Tuning a helical minibinder against an Amphi-Trp domain

Our starting design was a 70-residue minibinder that laid two helices against its target, an Amphi-Trp domain-containing protein from Nitrospinota. Every structure and outcome here came from computation, with no assay behind it.

The target sequence: MSKQSVSLKGEMEVGRVVTHLQEIIKGLKEGTICIQQGTDLVTLKPSNNLEFELEASLKGNKEKLCIELGWKQEVEKEEPDQDFKITCTEPDAIEEPVVAE

The starting binder: NNASSASNLSESALEFLRFLAQALYDLAMRYIESGEDTSPLMIRNAATSKALVEELERDIAEARRRRMMQ

In silico complex, binder last:
């Protein structure tokens, strides 16, 4: 099953929020962020050029900080094939099925 | 040589990550120094964020050196 998104919502202590943000920074630095919720997994591959938005607001007795990161992944084709081959024989046919006869 | 270009984040991306890591360090230290949270978790958070800042500062310096050598 291909999952297109996962999310985490809720209240938690600041220390746990900091832990999550540290893992995001590490993943950005290493080029892979894996986020799992139950059996759902999203793997992100940040590019070298990040789109960044930040909004801070005060509304009554609430304060809010929103940070949004995005990037575009050029379609990273595997080269059409790393061992690109054009053949007249079926690939897995080299292991011929046992003759049914 | 696409391997060398694919192996490094851009300087601007690294500077952004350093900015975030520094902000996390400052936040953790604010809680610790004020006494609002001196738990082992918050102390570890400060140490981890500081280590991230230092790693990123080295990465930025390396990226700048490589750009200047081209």
């Amino acid at each position: 099953m291909s999952k297109q998104s996962v999310s985490l919502k809720g209240e938690m202590e600041v220390g746990r929020v900091v832990t999550h943000l540290q893992e995001i920074i590490k993943g950005l630095k290493e080029g892979t962020i894996c986020i799992q919720q139950g059996t759902d997994l999203v793997t992100l591959k940040p590019s070298n050029n990040l789109e960044f938005e930040l909004e801070a607001s005060l509304k009554g007795n609430k304060e809010k900080l929103c940070i949004e990161l995005g990037w575009k992944q050029e379609v990273e084709k595997e080269e059409p094939d790393q061992d690109f081959k054009i053949t007249c024989t079926e690939p897995d046919a080299i292991e011929e099925p046992v003759v049914a006869e | 040589n696409n391997a060398s270009s694919a192996s490094n984040l851009s300087e601007s991306a690294l500077e952004f990550l350093r900015f975030l890591a520094q902000a996390l360090y400052d936040l953790a230290m604010r809680y610790i120094e004020s006494g609002e949270d001196t738990s082992p978790l918050m102390i570890r958070n400060a140490a981890t964020s500081k280590a991230l800042v230092e790693e990123l500062e080295r990465d930025i310096a390396e990226a700048r050196r490589r750009r200047m050598m081209q």

Residues are the binder's unless assigned to the target. In the first helix, Phe16, Leu17, Leu20, Leu24 and Tyr31 met a largely hydrophobic target surface that included Val14, Leu21, Ile25, Leu28 and Phe52. The second helix ran along the target's own helix, with hydrogen bonds from Asn45 and Ser49 and a salt bridge from Asp59 to target Lys29. The N-terminal loop reached target Asn48. Each round began from the best design so far, the parent sequence.

In the first round, p.Ser5Gln + p.Tyr31Phe + p.Leu41Tyr was predicted to weaken binding. Loop residue Ser5 had grazed target Asn48, Tyr31 had covered target Val14, and Leu41 had rested on target Gly15. The variant could not be placed reliably, so its contacts were unknown and no single substitution could be blamed.

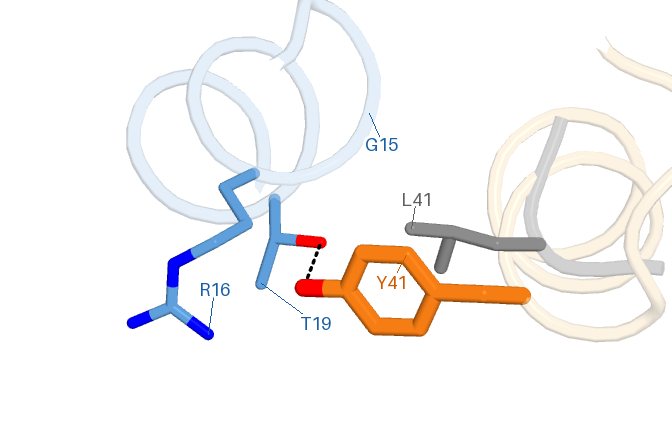
The p.Leu41Tyr substitution near target Gly15, Arg16 and Thr19, with the old side chain gray, the new one orange and target residues blue. The close-ups each come from a single predicted structure, whose polar contacts are dashed; the description keeps to bonds found in a majority of the models.

With p.Leu20Ile + p.Arg44Ser + p.Ser49Leu, predicted binding was on par with the parent sequence. Isoleucine kept position 20 against target Ile25, and position 44 made no lasting contact either way. Leu49 traded serine's hydrogen bond to target Gln22 for packing, while Asn45 switched from backbone to side chain in bonding that glutamine. The exchanges may have balanced out, and the parent sequence stayed.

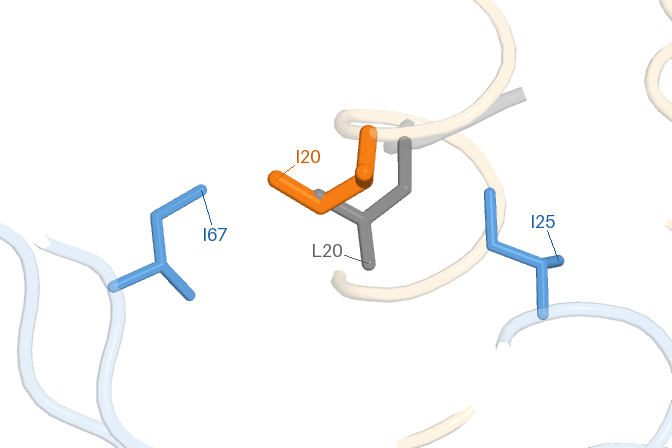
The p.Leu20Ile substitution beside target Ile25 and Ile67.

For binding to the target, p.Leu9Arg + p.Phe16His + p.Leu56Val was probably harmful, by the prediction. Leu9 had touched target Lys29 and Asn48, Phe16 target Phe52, and Leu56 target Lys29. No dependable pose emerged, though making these hydrophobic side chains more polar or smaller could have eroded the packing.

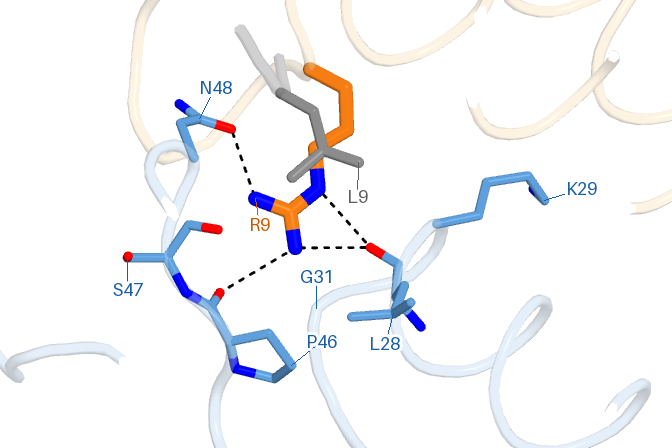
The p.Leu9Arg substitution near target Leu28, Lys29 and Asn48.

Next, p.Ala13Tyr + p.Phe16Trp + p.Met42Gln had no appreciable effect on predicted binding. Tyr13 reached target Asn48 and Leu50, where alanine had made no stable contact. Trp16 lay against target Leu28, Leu50 and Leu69 instead of Phe52, while Gln42 only brushed target Val14, which methionine had covered. There was evidently room for larger rings in the first helix, but the set brought no net gain and was dropped.

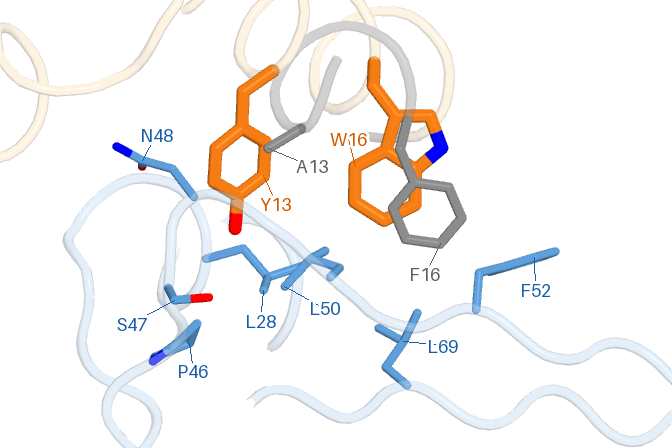
The p.Phe16Trp and p.Ala13Tyr substitutions among target Leu28, Asn48, Leu50, Phe52 and Leu69.

The p.Ser10Ile + p.Leu20Met + p.Ser49Phe variant was expected to bind more loosely than the parent sequence. Ser10 had skimmed target Asn48, Leu20 had met target Ile25, and Ser49 had bonded to target Gln22. The new placement was uncertain, so crowding by the phenyl ring was only one possible cause.

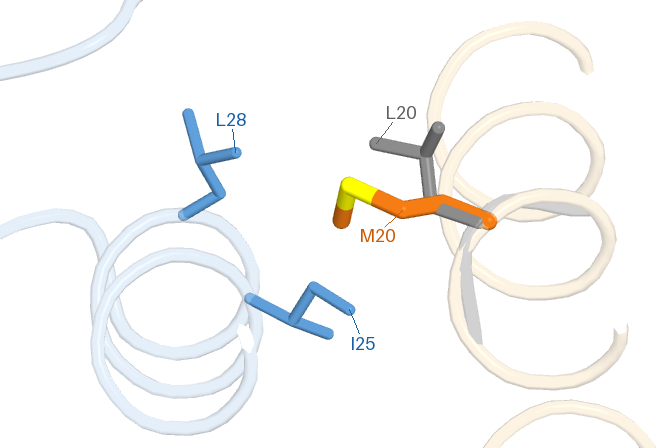
The p.Leu20Met substitution near target Ile25 and Leu28, with the variant overlaid on the earlier pose.

On its own, p.Ser49Gln was predicted to be harmful. It replaced the serine bonded to target Gln22 and left no trustworthy pose. Since leucine had been tolerated here alongside other substitutions, neither size nor loss of that bond fully explained it. Perhaps a long polar side chain could neither copy serine's geometry nor pack like leucine.

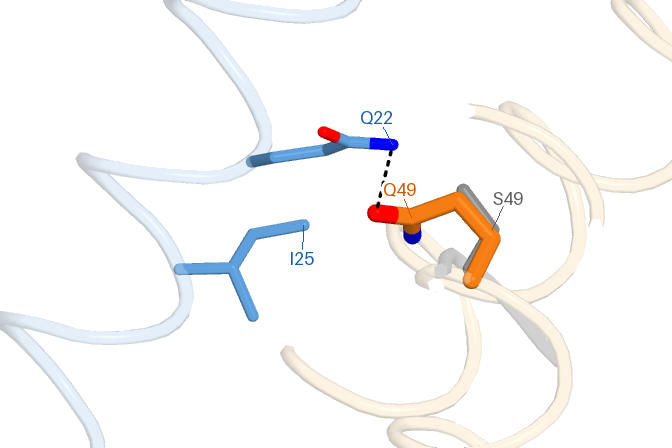
The p.Ser49Gln substitution beside target Gln22 and Ile25.

Then p.Ser10Val + p.Leu27Ile + p.Leu52Asn weakened predicted binding, with no reliable arrangement of the complex. Ser10 and Leu27 had made only glancing contacts, the latter with target Val14 and Val18. Leu52 had lain across target Gln22 and Lys26, making a shorter, polar asparagine a plausible but unproven culprit.

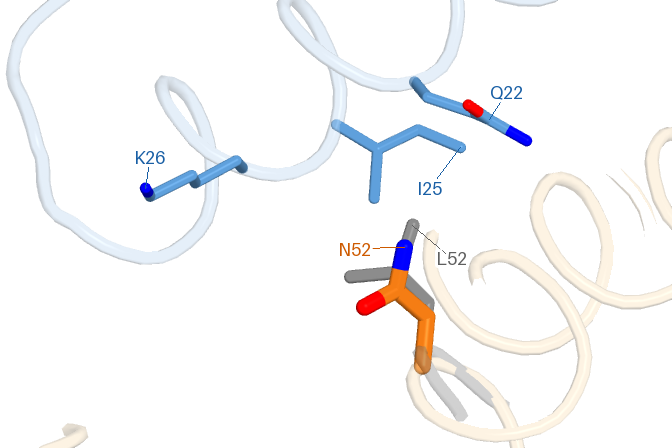
The p.Leu52Asn substitution facing target Gln22, Ile25 and Lys26.

With p.Asn8Thr + p.Ala21Trp + p.Ser49Thr, the modelled binder was likely looser than the parent sequence. Asn8 had formed a backbone hydrogen bond to target Asn48, Ala21 had just reached target Ile25, and Ser49 had engaged target Gln22. Tryptophan may have overfilled the space between the helices, but no credible pose was available to check.

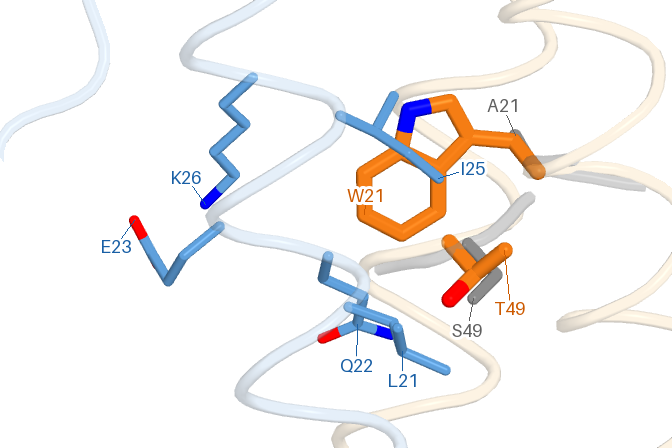
The p.Ala21Trp and p.Ser49Thr substitutions near target Leu21, Gln22, Ile25 and Lys26, with the variant overlaid on the earlier pose.

For binding to the target, p.Phe16Arg alone was computed to be harmful. The ring that had met target Phe52 was gone, and the binder no longer settled convincingly. A charged group would be costly to bury among these nonpolar side chains, which was the likeliest reason.

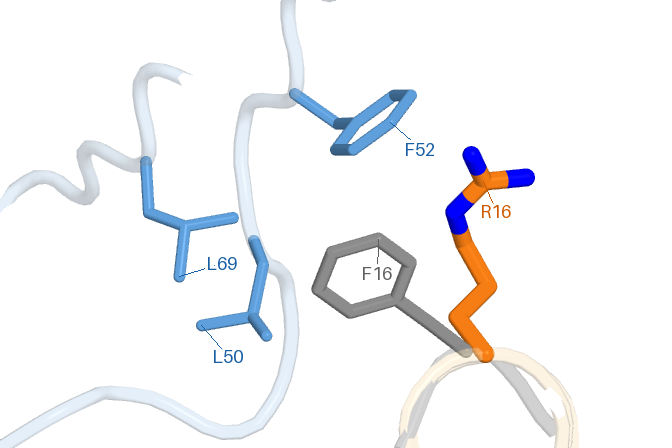
The p.Phe16Arg substitution near target Leu50, Phe52 and Leu69, with the variant overlaid on the earlier pose.

The single substitution p.Tyr31Asn left predicted binding about the same. Asparagine lost tyrosine's contact with target Val14, suggesting that this end of the first helix contributed little. We were therefore still working from the starting design.

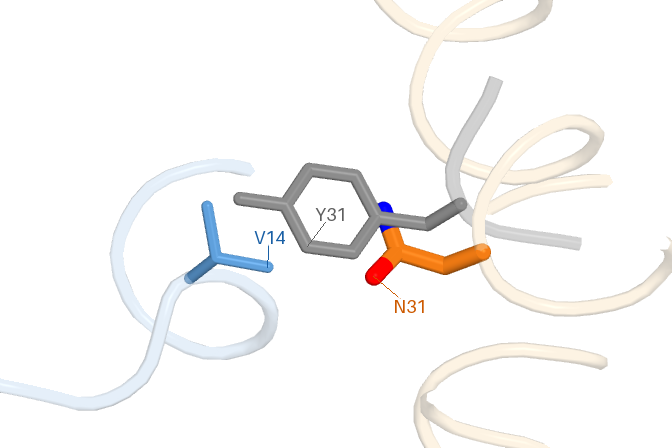
The p.Tyr31Asn substitution near target Val14.

With p.Ala13Ser + p.Leu41Arg + p.Glu62Val, the binder was predicted to be tighter, and it became the parent sequence. Unlike alanine, Ser13 sat against target Leu50 and hydrogen-bonded to its backbone. Arg41 kept the contact with target Gly15 and added target Arg16, despite their like charges, while position 62 stayed off the interface. Leu20 lost target Ile25, but the loop gained hydrogen bonds from Ser7 to the target Lys29 backbone and between the backbones of Ser10 and target Asn48. Better anchoring of the loop may have mattered, though no substitution was tested alone.

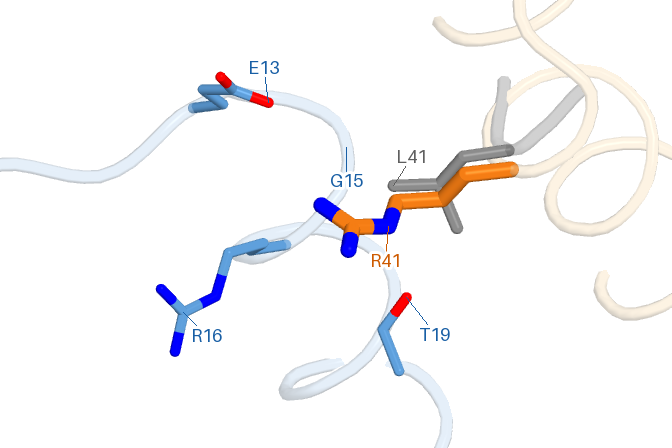
The p.Leu41Arg substitution near target Glu13, Gly15, Arg16 and Thr19.

For binding to the target, p.Asp26Arg was predicted to be strongly beneficial, and it too was carried forward. Neither side chain at this first-helix position made a persistent contact with the target, so contacts did not explain the gain. The charge reversal might have acted on the binder's own fold or through longer-range electrostatics.

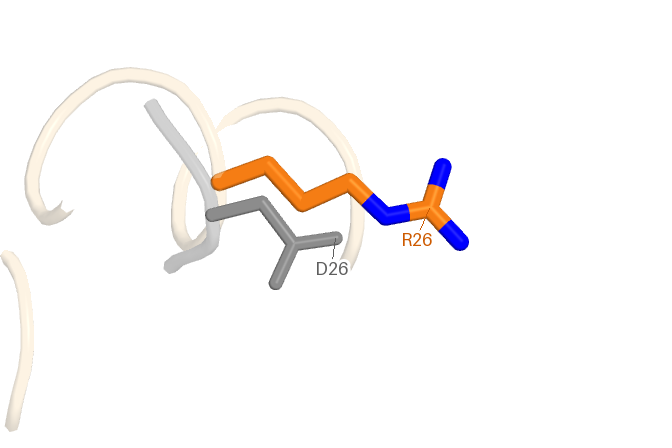
The p.Asp26Arg substitution, with no target residue close enough to draw.

Next, p.Leu9His + p.Phe16Leu + p.Thr48Ile sharply weakened predicted binding. Leu9 had by now nestled against target Asn48 and Leu50, whereas histidine only grazed Asn48. Leu16 kept target Phe52 but fell short of target Leu69, which the ring had reached. Ile48 met target Gln22 as threonine had. Thinner packing at positions 9 and 16 seemed the likelier cause, even though Leu20 regained target Ile25.

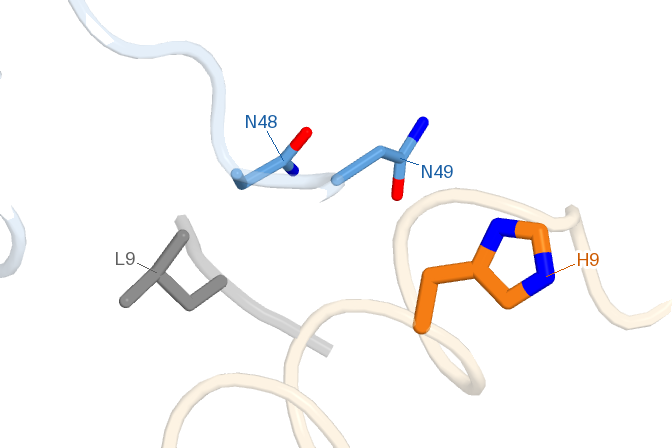
The p.Leu9His substitution near target Asn48 and Asn49, with the old binder overlaid on the new pose.

The p.Ser13Arg + p.Phe16Lys + p.Thr48Val variant was expected to be far looser than the parent sequence, and its position on the target was unresolved. It removed the hydroxyl bonded to target Leu50, the ring against target Phe52 and Leu69, and the threonine beside target Gln22. Lysine at position 16 recalled the earlier arginine, although all three substitutions could have contributed.

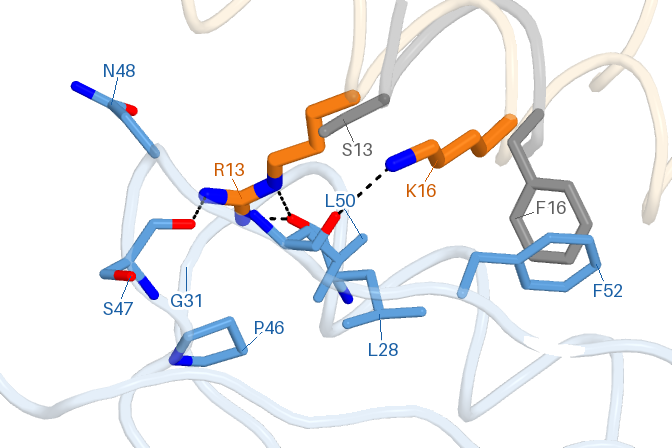
The p.Ser13Arg and p.Phe16Lys substitutions near target Leu28, Asn48, Leu50 and Phe52.

By the prediction, p.Phe16Trp + p.Leu17Lys + p.Leu24Glu was very harmful to binding. Leu17 had been seated on target Leu28 and Leu50, and Leu24 on target Val18, Leu21 and Gln22. No firm pose remained. Because Trp16 had been tolerated in an earlier background, suspicion fell mainly on the charges placed in the hydrophobic face.

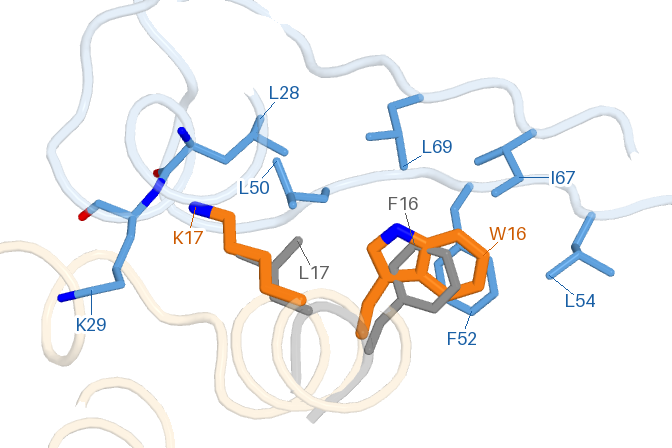
The p.Phe16Trp and p.Leu17Lys substitutions near target Leu28, Leu50, Phe52 and Leu69, with the variant overlaid on the earlier pose.

Then p.Leu9Phe + p.Phe16Leu + p.Leu52Phe greatly weakened modelled binding. Phe9 lost leucine's hold on target Asn48 and Leu50. Leu16 touched target Leu50 and Phe52 but again missed Leu69, while Phe52 of the binder kept contact with target Gln22 and Lys26. All three remained hydrophobic, which suggested that shape mattered too.

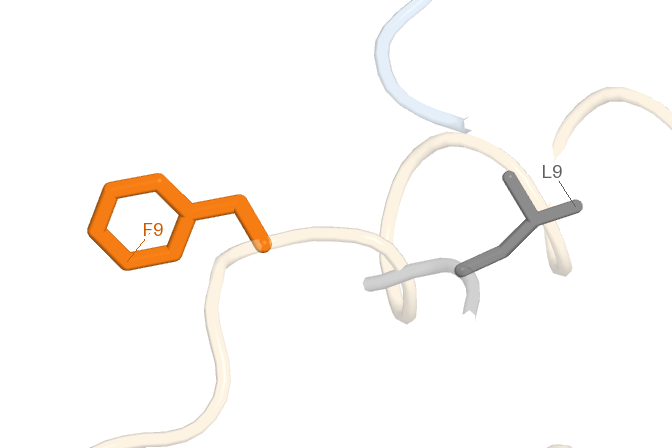
The p.Leu9Phe substitution, with the old binder overlaid on the new pose and no target residue close enough to draw.

With p.Ser10Asp + p.Glu15Arg + p.Ser34Thr, the binder was computed to be tighter, and this became the parent sequence. Asp10 kept serine's backbone pairing with target Asn48 and its hydrogen bond to target Asn49, giving up a side-chain bond to Asn48 but adding packing against Asn49. Positions 15 and 34 stayed off the interface, and Arg41 lost a salt bridge it had formed with target Glu13. These contacts did not clearly explain the gain. Another acid away from the target had become arginine, but its share could not be separated.

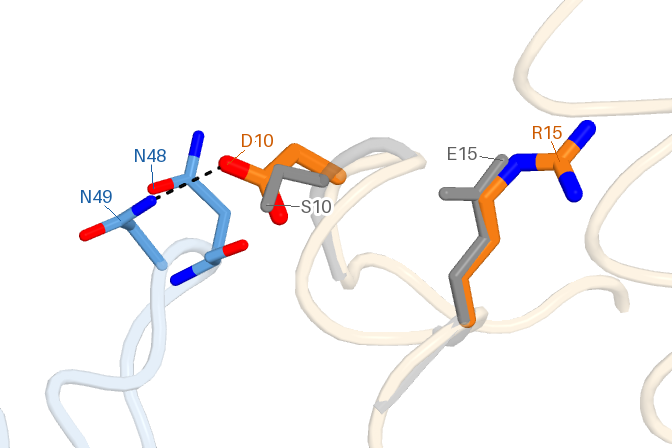
The p.Ser10Asp and p.Glu15Arg substitutions, with target Asn48 and Asn49.

For binding to the target, p.Leu52Glu alone was predicted to be severely harmful. Leucine had spanned target Gln22, Ile25 and Lys26, and glutamate exchanged that for a salt bridge to target Lys29. Arg41 recovered its bridge to target Glu13, but Ser7 let go of target Lys29 and Asp10 lost its bond to target Asn49. New ion pairs apparently could not replace the nonpolar packing and loop bonds.

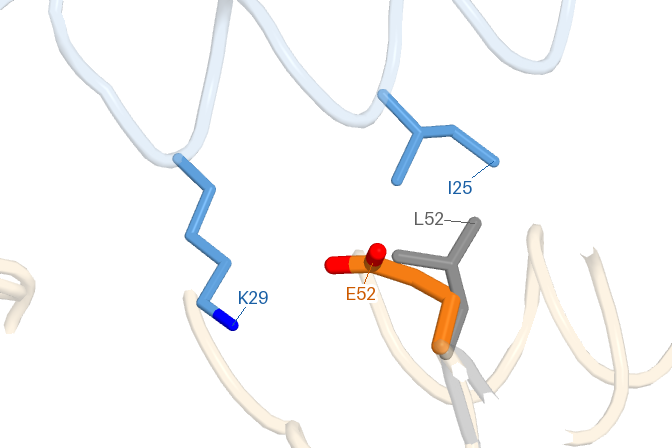
The p.Leu52Glu substitution near target Ile25 and Lys29, with the old binder overlaid on the new pose.

The combination p.Leu9Ile + p.Phe16Leu + p.Tyr31Lys weakened predicted binding by a wide margin. Ile9 retained target Asn48 and Leu50, Leu16 once more lacked target Leu69, and Lys31 scarcely reached target Val14. The same Ser7 and Asp10 bonds disappeared. Leu16 was common to three large losses, which implicated it, though it was never tested alone.

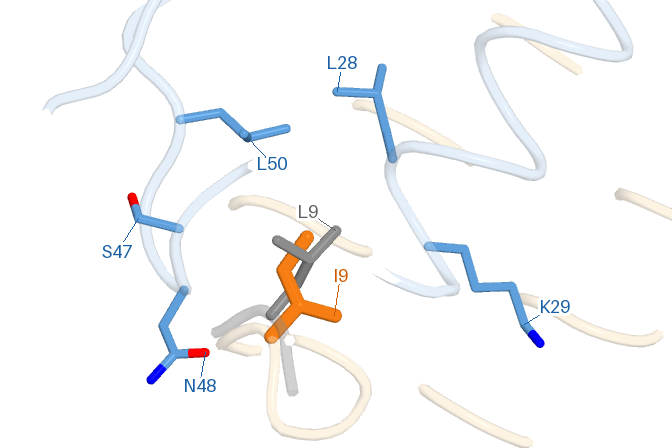
The p.Leu9Ile substitution near target Leu28, Lys29, Asn48 and Leu50.

The best design overall thus carried p.Ser10Asp + p.Ala13Ser + p.Glu15Arg + p.Asp26Arg + p.Ser34Thr + p.Leu41Arg + p.Glu62Val. It was predicted to bind far better than the starting design, with a confidently modelled interface.

Its sequence: NNASSASNLDESSLRFLRFLAQALYRLAMRYIETGEDTSPRMIRNAATSKALVEELERDIAVARRRRMMQ

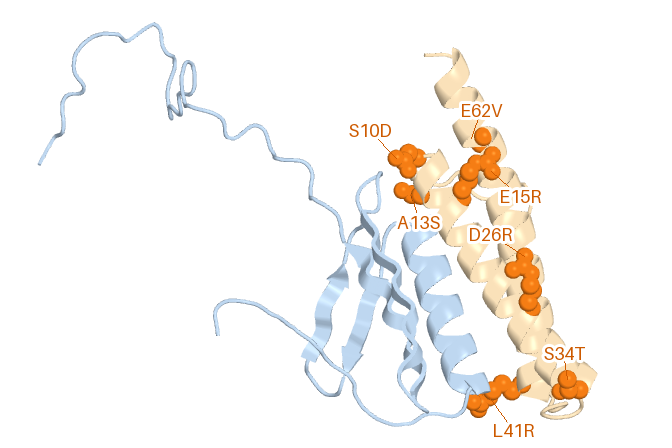
The final complex, with the target pale blue, the binder pale orange and side chains that differ from the start as orange spheres.

So what did this target want? The predictions favored a hydrophobic core: an aromatic ring at position 16 against target Phe52 and Leu69, leucines at 17 and 24 over target Leu28 and Leu21, and leucine at 52 across target Gln22, Ile25 and Lys26. At the target's loop, they favored Leu9 for packing, with Ser13 and Asp10 hydrogen-bonding to target residues 48 to 50. Along its helix, the best design kept Asn45 and Ser49 as hydrogen-bond partners, and Ser7, Glu55, Leu56 and Asp59 around target Lys29, although most of these were never varied. Tyr31 appeared dispensable, whereas arginine at 26 was strongly favored without touching the target. The predictions argued against charges in the core, even one that gained a salt bridge, against glutamine at 49 and, less directly, against shrinking Phe16 or replacing Leu9.